# Reshaping a minibinder for ribonuclease P protein component 4

The target is ribonuclease P protein component 4 from Thermoplasmata, and the starting design is a 75-residue minibinder. Nothing here was made or tested in a lab: all structures and binding effects are predictions.

Target sequence: MSKRKISKKMIQIITQKRIRTLFSLAESKVKQKDITLANRYIIHARNLSMKNVSPIPHDLKHKYCKYCYSYLYPQLTCRIRINHGRIIKQCFHCKKITRIPLK

Starting design: SPQLILNILFEIFQSHVDVAKSKKEKLRIIRHYSRTFKKLNKRYIRRAKSKKIKRSLKRLKKRQMKIIKRIRRAV

The two are predicted to dock like this:
């Protein structure tokens, strides 16, 4: 690998691919009941996002708690309710609620 | 965007069905979410600001409904 000239565009492409891989690993681990490892993959993804100034995609941001950063998987690590035009997610770890409007 | 909301809800639906332990519970979840998708699709298509957006929403509806039917058959 060249020490000086990985383009900013190439860094973004590599970073985004790695972020999606980490989220896939987190999902696999939470389904195996390894919640601790799933959460560590989210920590790694967030650190990589900050290090490389590469935002986590909007389609993935709903998959972790914005307050405590636990990986959110319905009925395993969060409660999901659909209620009067909103998705209501309650994190099991920090108990905080996020609402996603369906309007 | 309506398409993003529908896709997020669809992922939640799939995960919810995945963790259910019985056929009876899976079918209950599928029925509940299908009613919700029907209501949202009708609303979003009605409110679409352009023919292009309306066409996109109808294509998404068709694709998601096809997958829901496949999931129900596999239960």
């Amino acid at each position: 690998m060249s020490k000086r000239k990985i383009s900013k565009k190439m860094i973004q492409i590599i970073t985004q691919k790695r972020i999606r891989t980490l989220f896939s690993l987190a999902e696999s681990k939470v389904k195996q009941k390894d919640i601790t490892l799933a959460n560590r993959y989210i920590i790694h993804a967030r650190n990589l996002s900050m290090k490389n100034v590469s935002p986590i995609p909007h389609d993935l941001k709903h998959k972790y708690c914005k307050y405590c950063y636990s990986y959110l998987y319905p009925q395993l690590t969060c409660r999901i309710r659909i209620n009067h035009g909103r998705i209501i997610k309650q994190c099991f770890h920090c108990k905080k609620i996020t609402r996603i409007p369906l309007k | 965007s309506p398409q993003l909301i529908l896709n997020i809800l669809f992922e939640i639906f799939q995960s919810h069905v995945d963790v259910a332990k019985s056929k009876k519970e899976k079918l209950r979840i599928i029925r509940h979410y299908s009613r919700t998708f029907k209501k949202l699709n009708k609303r979003y298509i009605r409110r679409a600001k352009s023919k292009k957006i309306k066409r996109s929403l109808k294509r998404l509806k068709k694709r998601q409904m096809k997958i829901i039917k496949r999931i129900r058959r596999a239960v």

The binder's first helix makes most of the contacts. Its Ile5, Leu9 and Ile12 rest on a hydrophobic patch formed by target Ile80, Ile87 and Leu102, while its Glu11 and Asp18 form salt bridges with target Lys63 and Lys31. The second helix adds Tyr33, Leu40 and Tyr44, against target Ile82, Leu102 and Lys103.

Each round swaps binder residues in the best design so far and is compared with it.

## Round 1: Tyr33Arg/Tyr44Asp

Tyr33 rests on target Ile82, while Tyr44 leans on target Lys103 and hydrogen-bonds to the Leu102 backbone. Predicted binding is sharply reduced, and the model cannot place the binder with confidence. Charges may be poor substitutes for these rings, though either swap could be responsible.

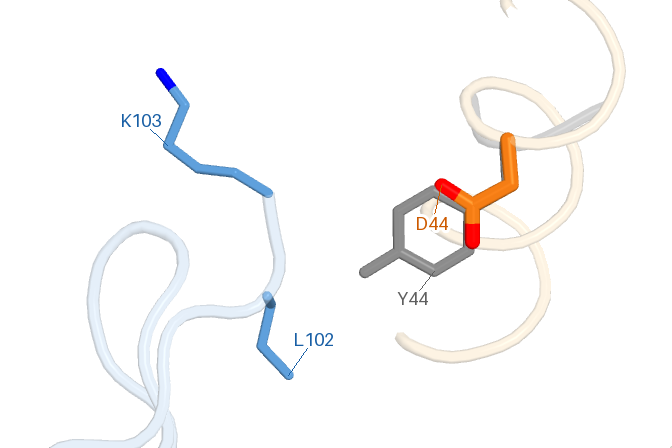
Tyr44Asp, overlaid on the earlier pose near target Leu102 and Lys103, with the old side chain gray, the new one orange and target residues blue. Dashes in these pictures mark polar contacts in a single prediction; only those that persist from model to model count as bonds in the text.

## Round 2: Tyr44Lys

Tyr44 alone gives up its ring, which lies by target Leu102 and Lys103. The variant comes out ahead in the prediction and becomes the best design so far. Lys44 hydrogen-bonds to the backbone of both residues, and binder Leu9 now reaches Leu102 too. A flexible amine probably suits these backbone oxygens.

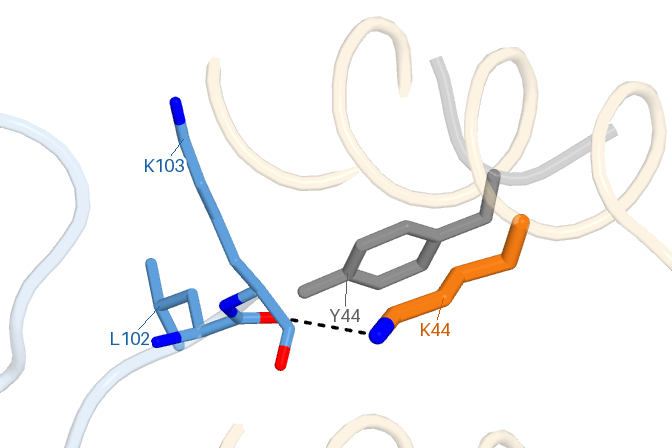
Tyr44Lys beside target Leu102 and Lys103.

## Round 3: Leu9Ala

Leu9 sits against target Ile87 and Leu102. With alanine, the design is far less likely to bind, by the model. The methyl group only grazes both residues, presumably leaving a gap in the hydrophobic contact.

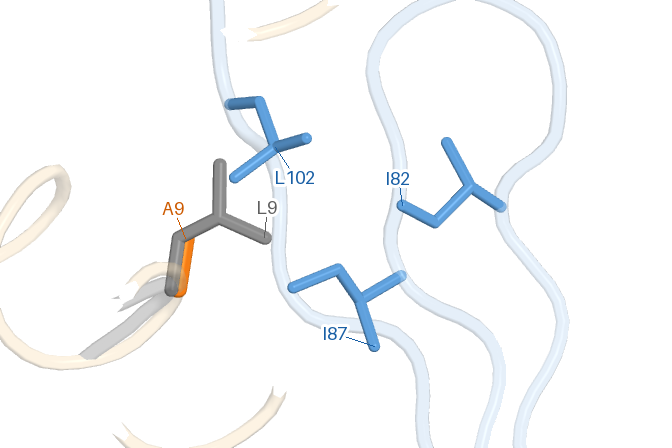
Leu9Ala with target Ile82, Ile87 and Leu102.

## Round 4: His32Gln

His32, on the second helix, just brushes target Ile82. Predicted binding is essentially unchanged, and histidine stays. Glutamine makes equally faint contact, suggesting that little depends on this side chain here.

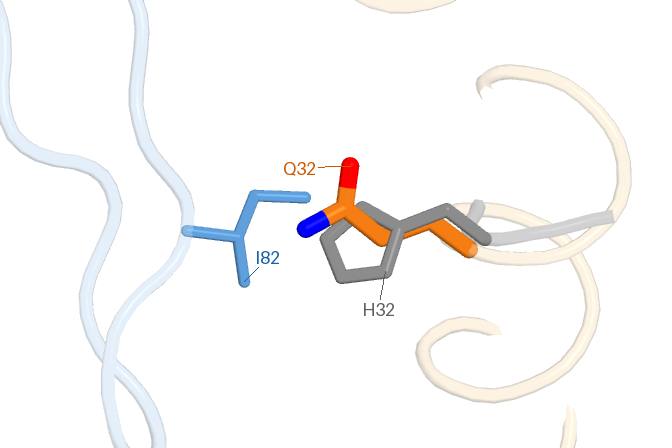
His32Gln next to target Ile82.

## Round 5: Leu9Met/Asp18Ala

Leu9 contacts target Ile87 and Leu102, while Asp18 pairs with target Lys31 and hydrogen-bonds to Tyr73. The predicted effect is strongly negative. Met9 keeps both neighbors, but Ala18 has no lasting contact. The lost polar bonds are a plausible cause, although methionine may also fit less well.

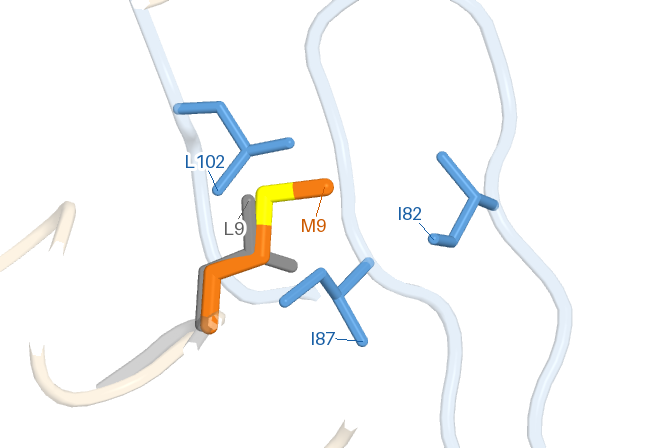
Leu9Met among target Ile82, Ile87 and Leu102.

## Round 6: Leu4Thr/Asp18Trp

Leu4 lies against target Asp59, and Asp18 bonds to target Lys31 and Tyr73. This pair underperforms in silico. Thr4 hardly reaches Asp59, while Trp18 rests on both of aspartate's partners without the salt bridge or hydrogen bond. Its bulk may not make up for those losses.

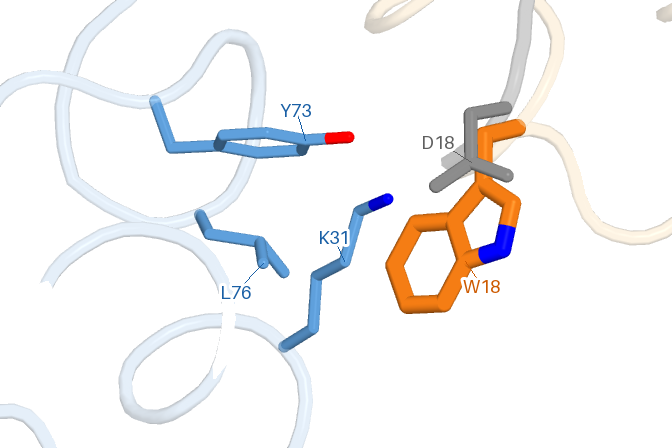
Asp18Trp near target Lys31, Tyr73 and Leu76.

## Round 7: Ile5Leu/Leu9Ile

Ile5 and Leu9 both touch target Leu102, and Leu9 also meets Ile87. Exchanging the isomers puts the design far behind in the prediction. Ile9 keeps its partners, but Leu5 leaves Leu102 and only skims target Ile100, Pro101 and Lys103. Binder Lys44 also loses its bond to Leu102. Side-chain shape seems to matter even when size and hydrophobicity are preserved.

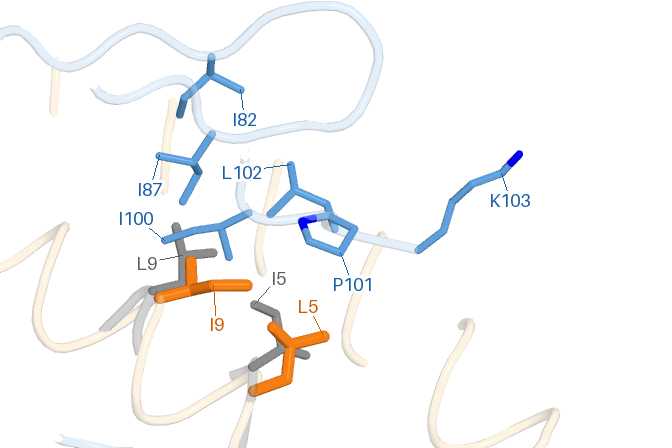
Ile5Leu/Leu9Ile with target Ile82, Ile87 and Ile100 through Lys103.

## Round 8: Gln3His/Ser15Gly

Gln3 makes no consistent contact, while Ser15 sits against Tyr73 and Pro74 in a target loop. Predicted binding is improved, and both swaps carry forward. His3 also stays clear of the target, Gly15 scarcely meets the loop, and binder Lys44 loses its bond to Leu102. These contacts do not explain the gain.

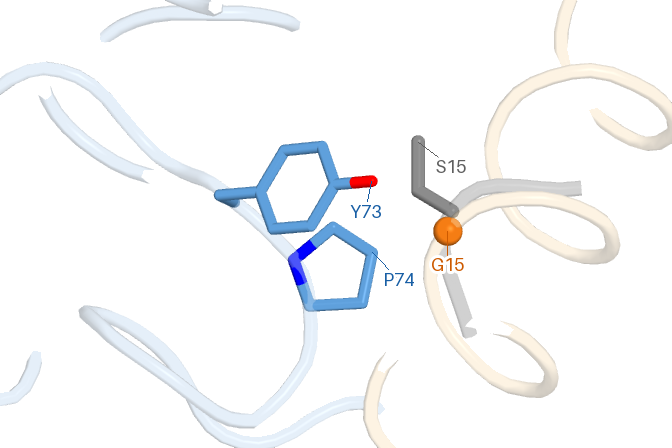
Ser15Gly facing target Tyr73 and Pro74.

## Round 9: Ile8Lys/Val19Ala

Ile8 leans on target His62, and Val19 nestles among target Tyr73, Gln75 and Leu76. By the model, the variant is much less likely to bind. Lys8 still touches His62, but Ala19 retains only Gln75. Thinner packing on the loop could be costly, as could a positive charge near target Lys63.

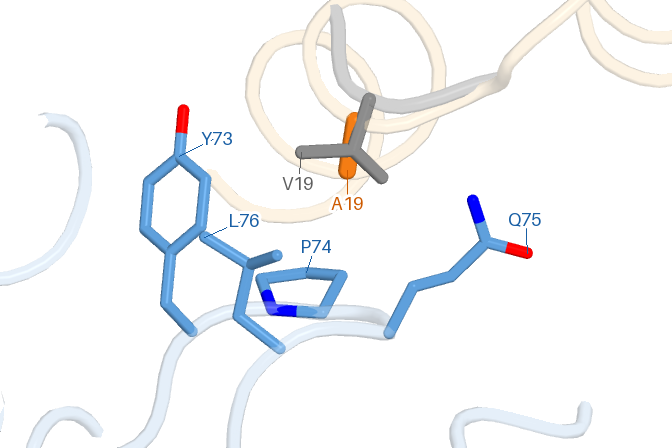
Val19Ala against target Tyr73, Pro74, Gln75 and Leu76.

## Round 10: Ile5Trp/Leu9Arg

Ile5 and Leu9 cover target Leu102, with Leu9 also on Ile87. The predicted effect is heavily negative, and no reliable pose emerges. A large ring and a charge together are probably too much for this close-fitting, nonpolar site.

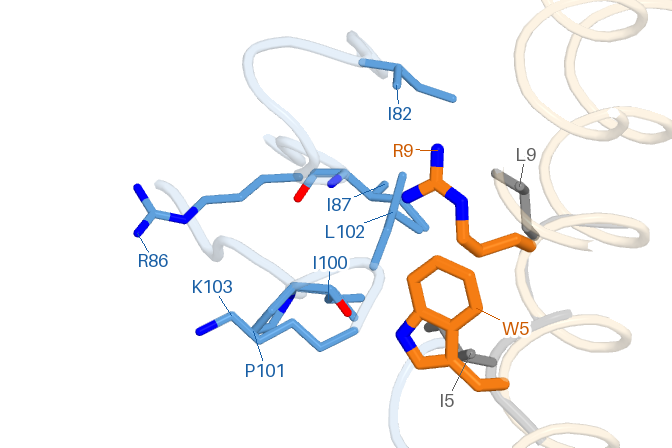
Ile5Trp/Leu9Arg, overlaid on the earlier pose near target Ile82, Ile87 and Leu102.

## Round 11: Ile12Thr

Ile12 fits against Ile80 and Ile87 on the target's strands. Predicted binding is greatly reduced. Thr12 touches Ile80 and Pro74 but loses Ile87, while binder Leu9 and Val19 lose target Leu102 and Tyr73, respectively. A smaller, polar side chain likely fills this hydrophobic spot poorly, unsettling contacts along the helix.

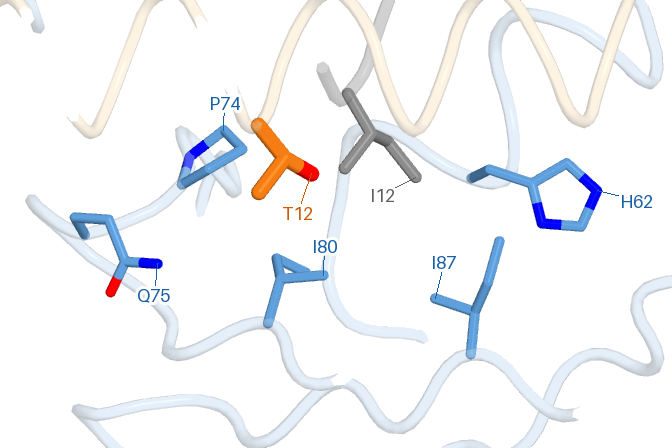
Ile12Thr with target Pro74, Ile80 and Ile87.

## Round 12: Ile12Met/Arg43Met

Ile12 contacts target Ile80 and Ile87, while Arg43 only grazes target Leu102 and Lys103. The design comes out behind in the prediction. Met12 keeps both isoleucines and extends to target Lys89, Met43 settles on Lys103, and binder Leu9 shifts from Leu102 to Ile82. Position 12 may prefer a compact, branched shape, but the two swaps cannot be separated.

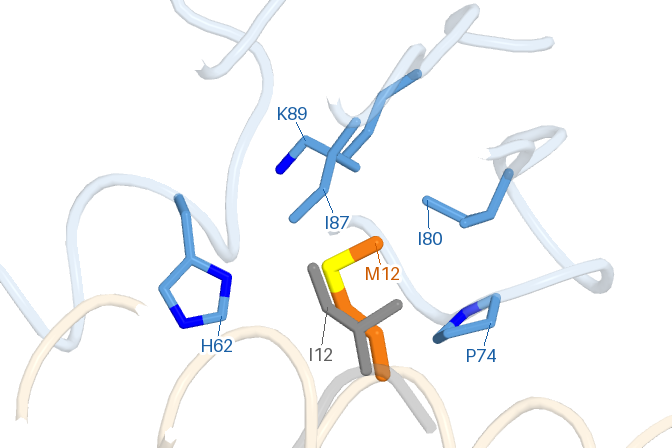
Ile12Met beside target Ile80, Ile87 and Lys89.

## Round 13: Thr36Ser/Leu40Phe

Thr36 lightly touches target Ile82 and Leu102, and Leu40 rests on Leu102. The variant underperforms by a wide margin in silico. Ser36 loses contact, while Phe40 stays on Leu102. The ring may fit awkwardly, or threonine's methyl may matter more than its faint contacts suggest.

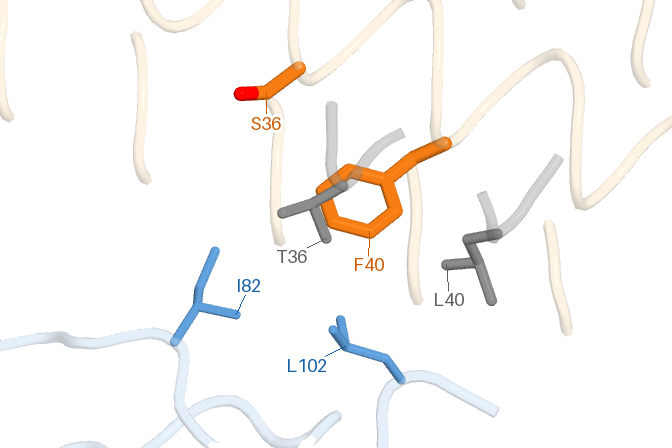
Thr36Ser/Leu40Phe near target Ile82 and Leu102.

## Round 14: His16Asn/Leu40Asn

His16 both packs against and hydrogen-bonds to target Gln75, while Leu40 covers target Leu102. Predicted binding is severely reduced, and the binder's placement becomes uncertain. Asparagine is shorter than histidine and far more polar than leucine, so both helices may lose a foothold.

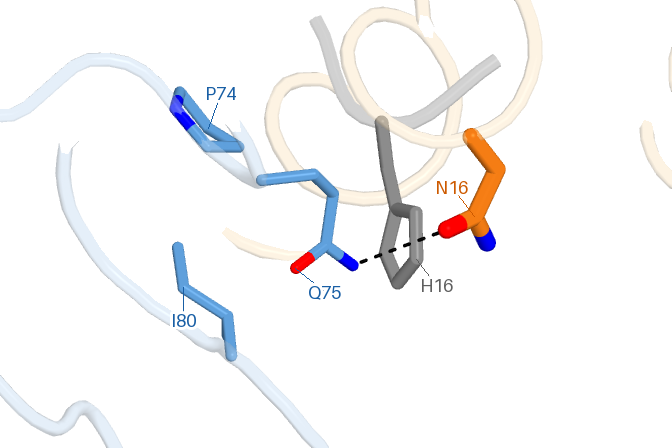
His16Asn, overlaid on the earlier pose near target Pro74, Gln75 and Ile80.

## Round 15: Glu11Gln/Leu40Arg

Glu11 hydrogen-bonds to target His62 and pairs with Lys63, while Leu40 lies on target Leu102. This design falls well behind in the prediction. The pose shifts: Gln11 touches target Pro74 instead, Arg40 finds no stable partner, and binder Leu9 loses Ile87 and Leu102. Removing a salt bridge and putting charge beside a leucine could each contribute.

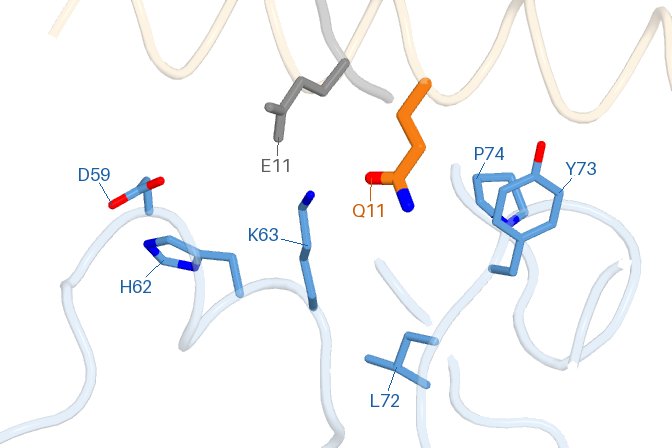
Glu11Gln with target His62, Lys63 and Pro74.

## Round 16: Glu11Asp/Arg43Tyr

Glu11 bonds to target His62 and Lys63, and Arg43 makes glancing contact with target Leu102 and Lys103. The pair outperforms in silico, and both swaps are kept. Asp11 preserves the salt bridge and now packs against His62, while Tyr43 lies along Lys103. Binder Lys44 switches its backbone bond from Lys103 to Leu102. Keeping the acid while removing a positive charge near Lys103 may help, though neither swap is tried alone.

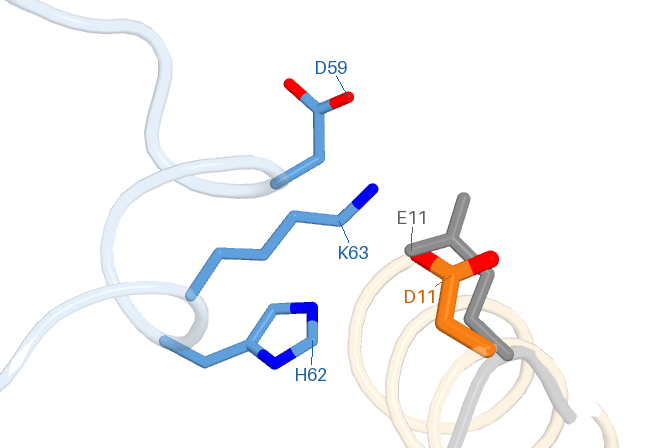
Glu11Asp beside target Asp59, His62 and Lys63.

## What this target wants

The best design overall comes from round 16 and carries Gln3His/Glu11Asp/Ser15Gly/Arg43Tyr/Tyr44Lys. Its modelled interface is confident, and its predicted binding is greatly improved over the start.

Final design: SPHLILNILFDIFQGHVDVAKSKKEKLRIIRHYSRTFKKLNKYKIRRAKSKKIKRSLKRLKKRQMKIIKRIRRAV

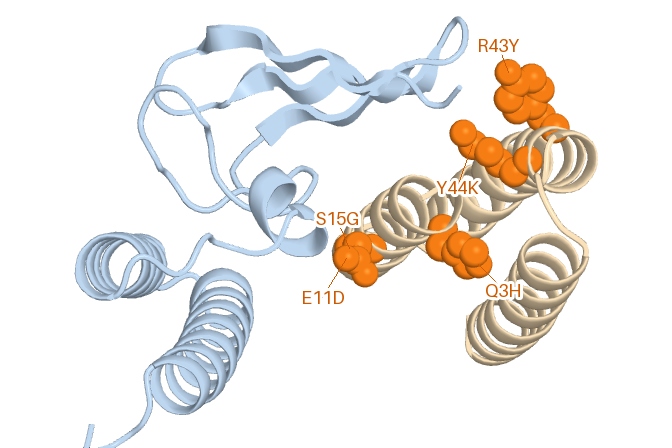
The final complex, with the target pale blue, the binder pale orange and changed side chains as orange spheres.

The predictions favor branched hydrophobic side chains over target Ile80, Ile87 and Leu102. The clearest evidence is for binder Leu9 and Ile12, where single swaps to smaller residues are very costly. Paired swaps also support keeping Ile5 and Leu40 on that patch, Ile8 on target His62, and Tyr33 on target Ile82.

Around this core, the model favors an acid at binder position 11 for target Lys63, and Lys44 for the backbone near target Leu102. Against the target loop from Tyr73 to Leu76, it favors keeping His16, Asp18 and Val19. Gly15 and Tyr43 belong to successful pairs, so their individual value is uncertain.

By these predictions, the changes to avoid are shrinking the core side chains, putting polar groups or bulky rings among them, and removing the acids. Even exchanging leucine and isoleucine calls for caution.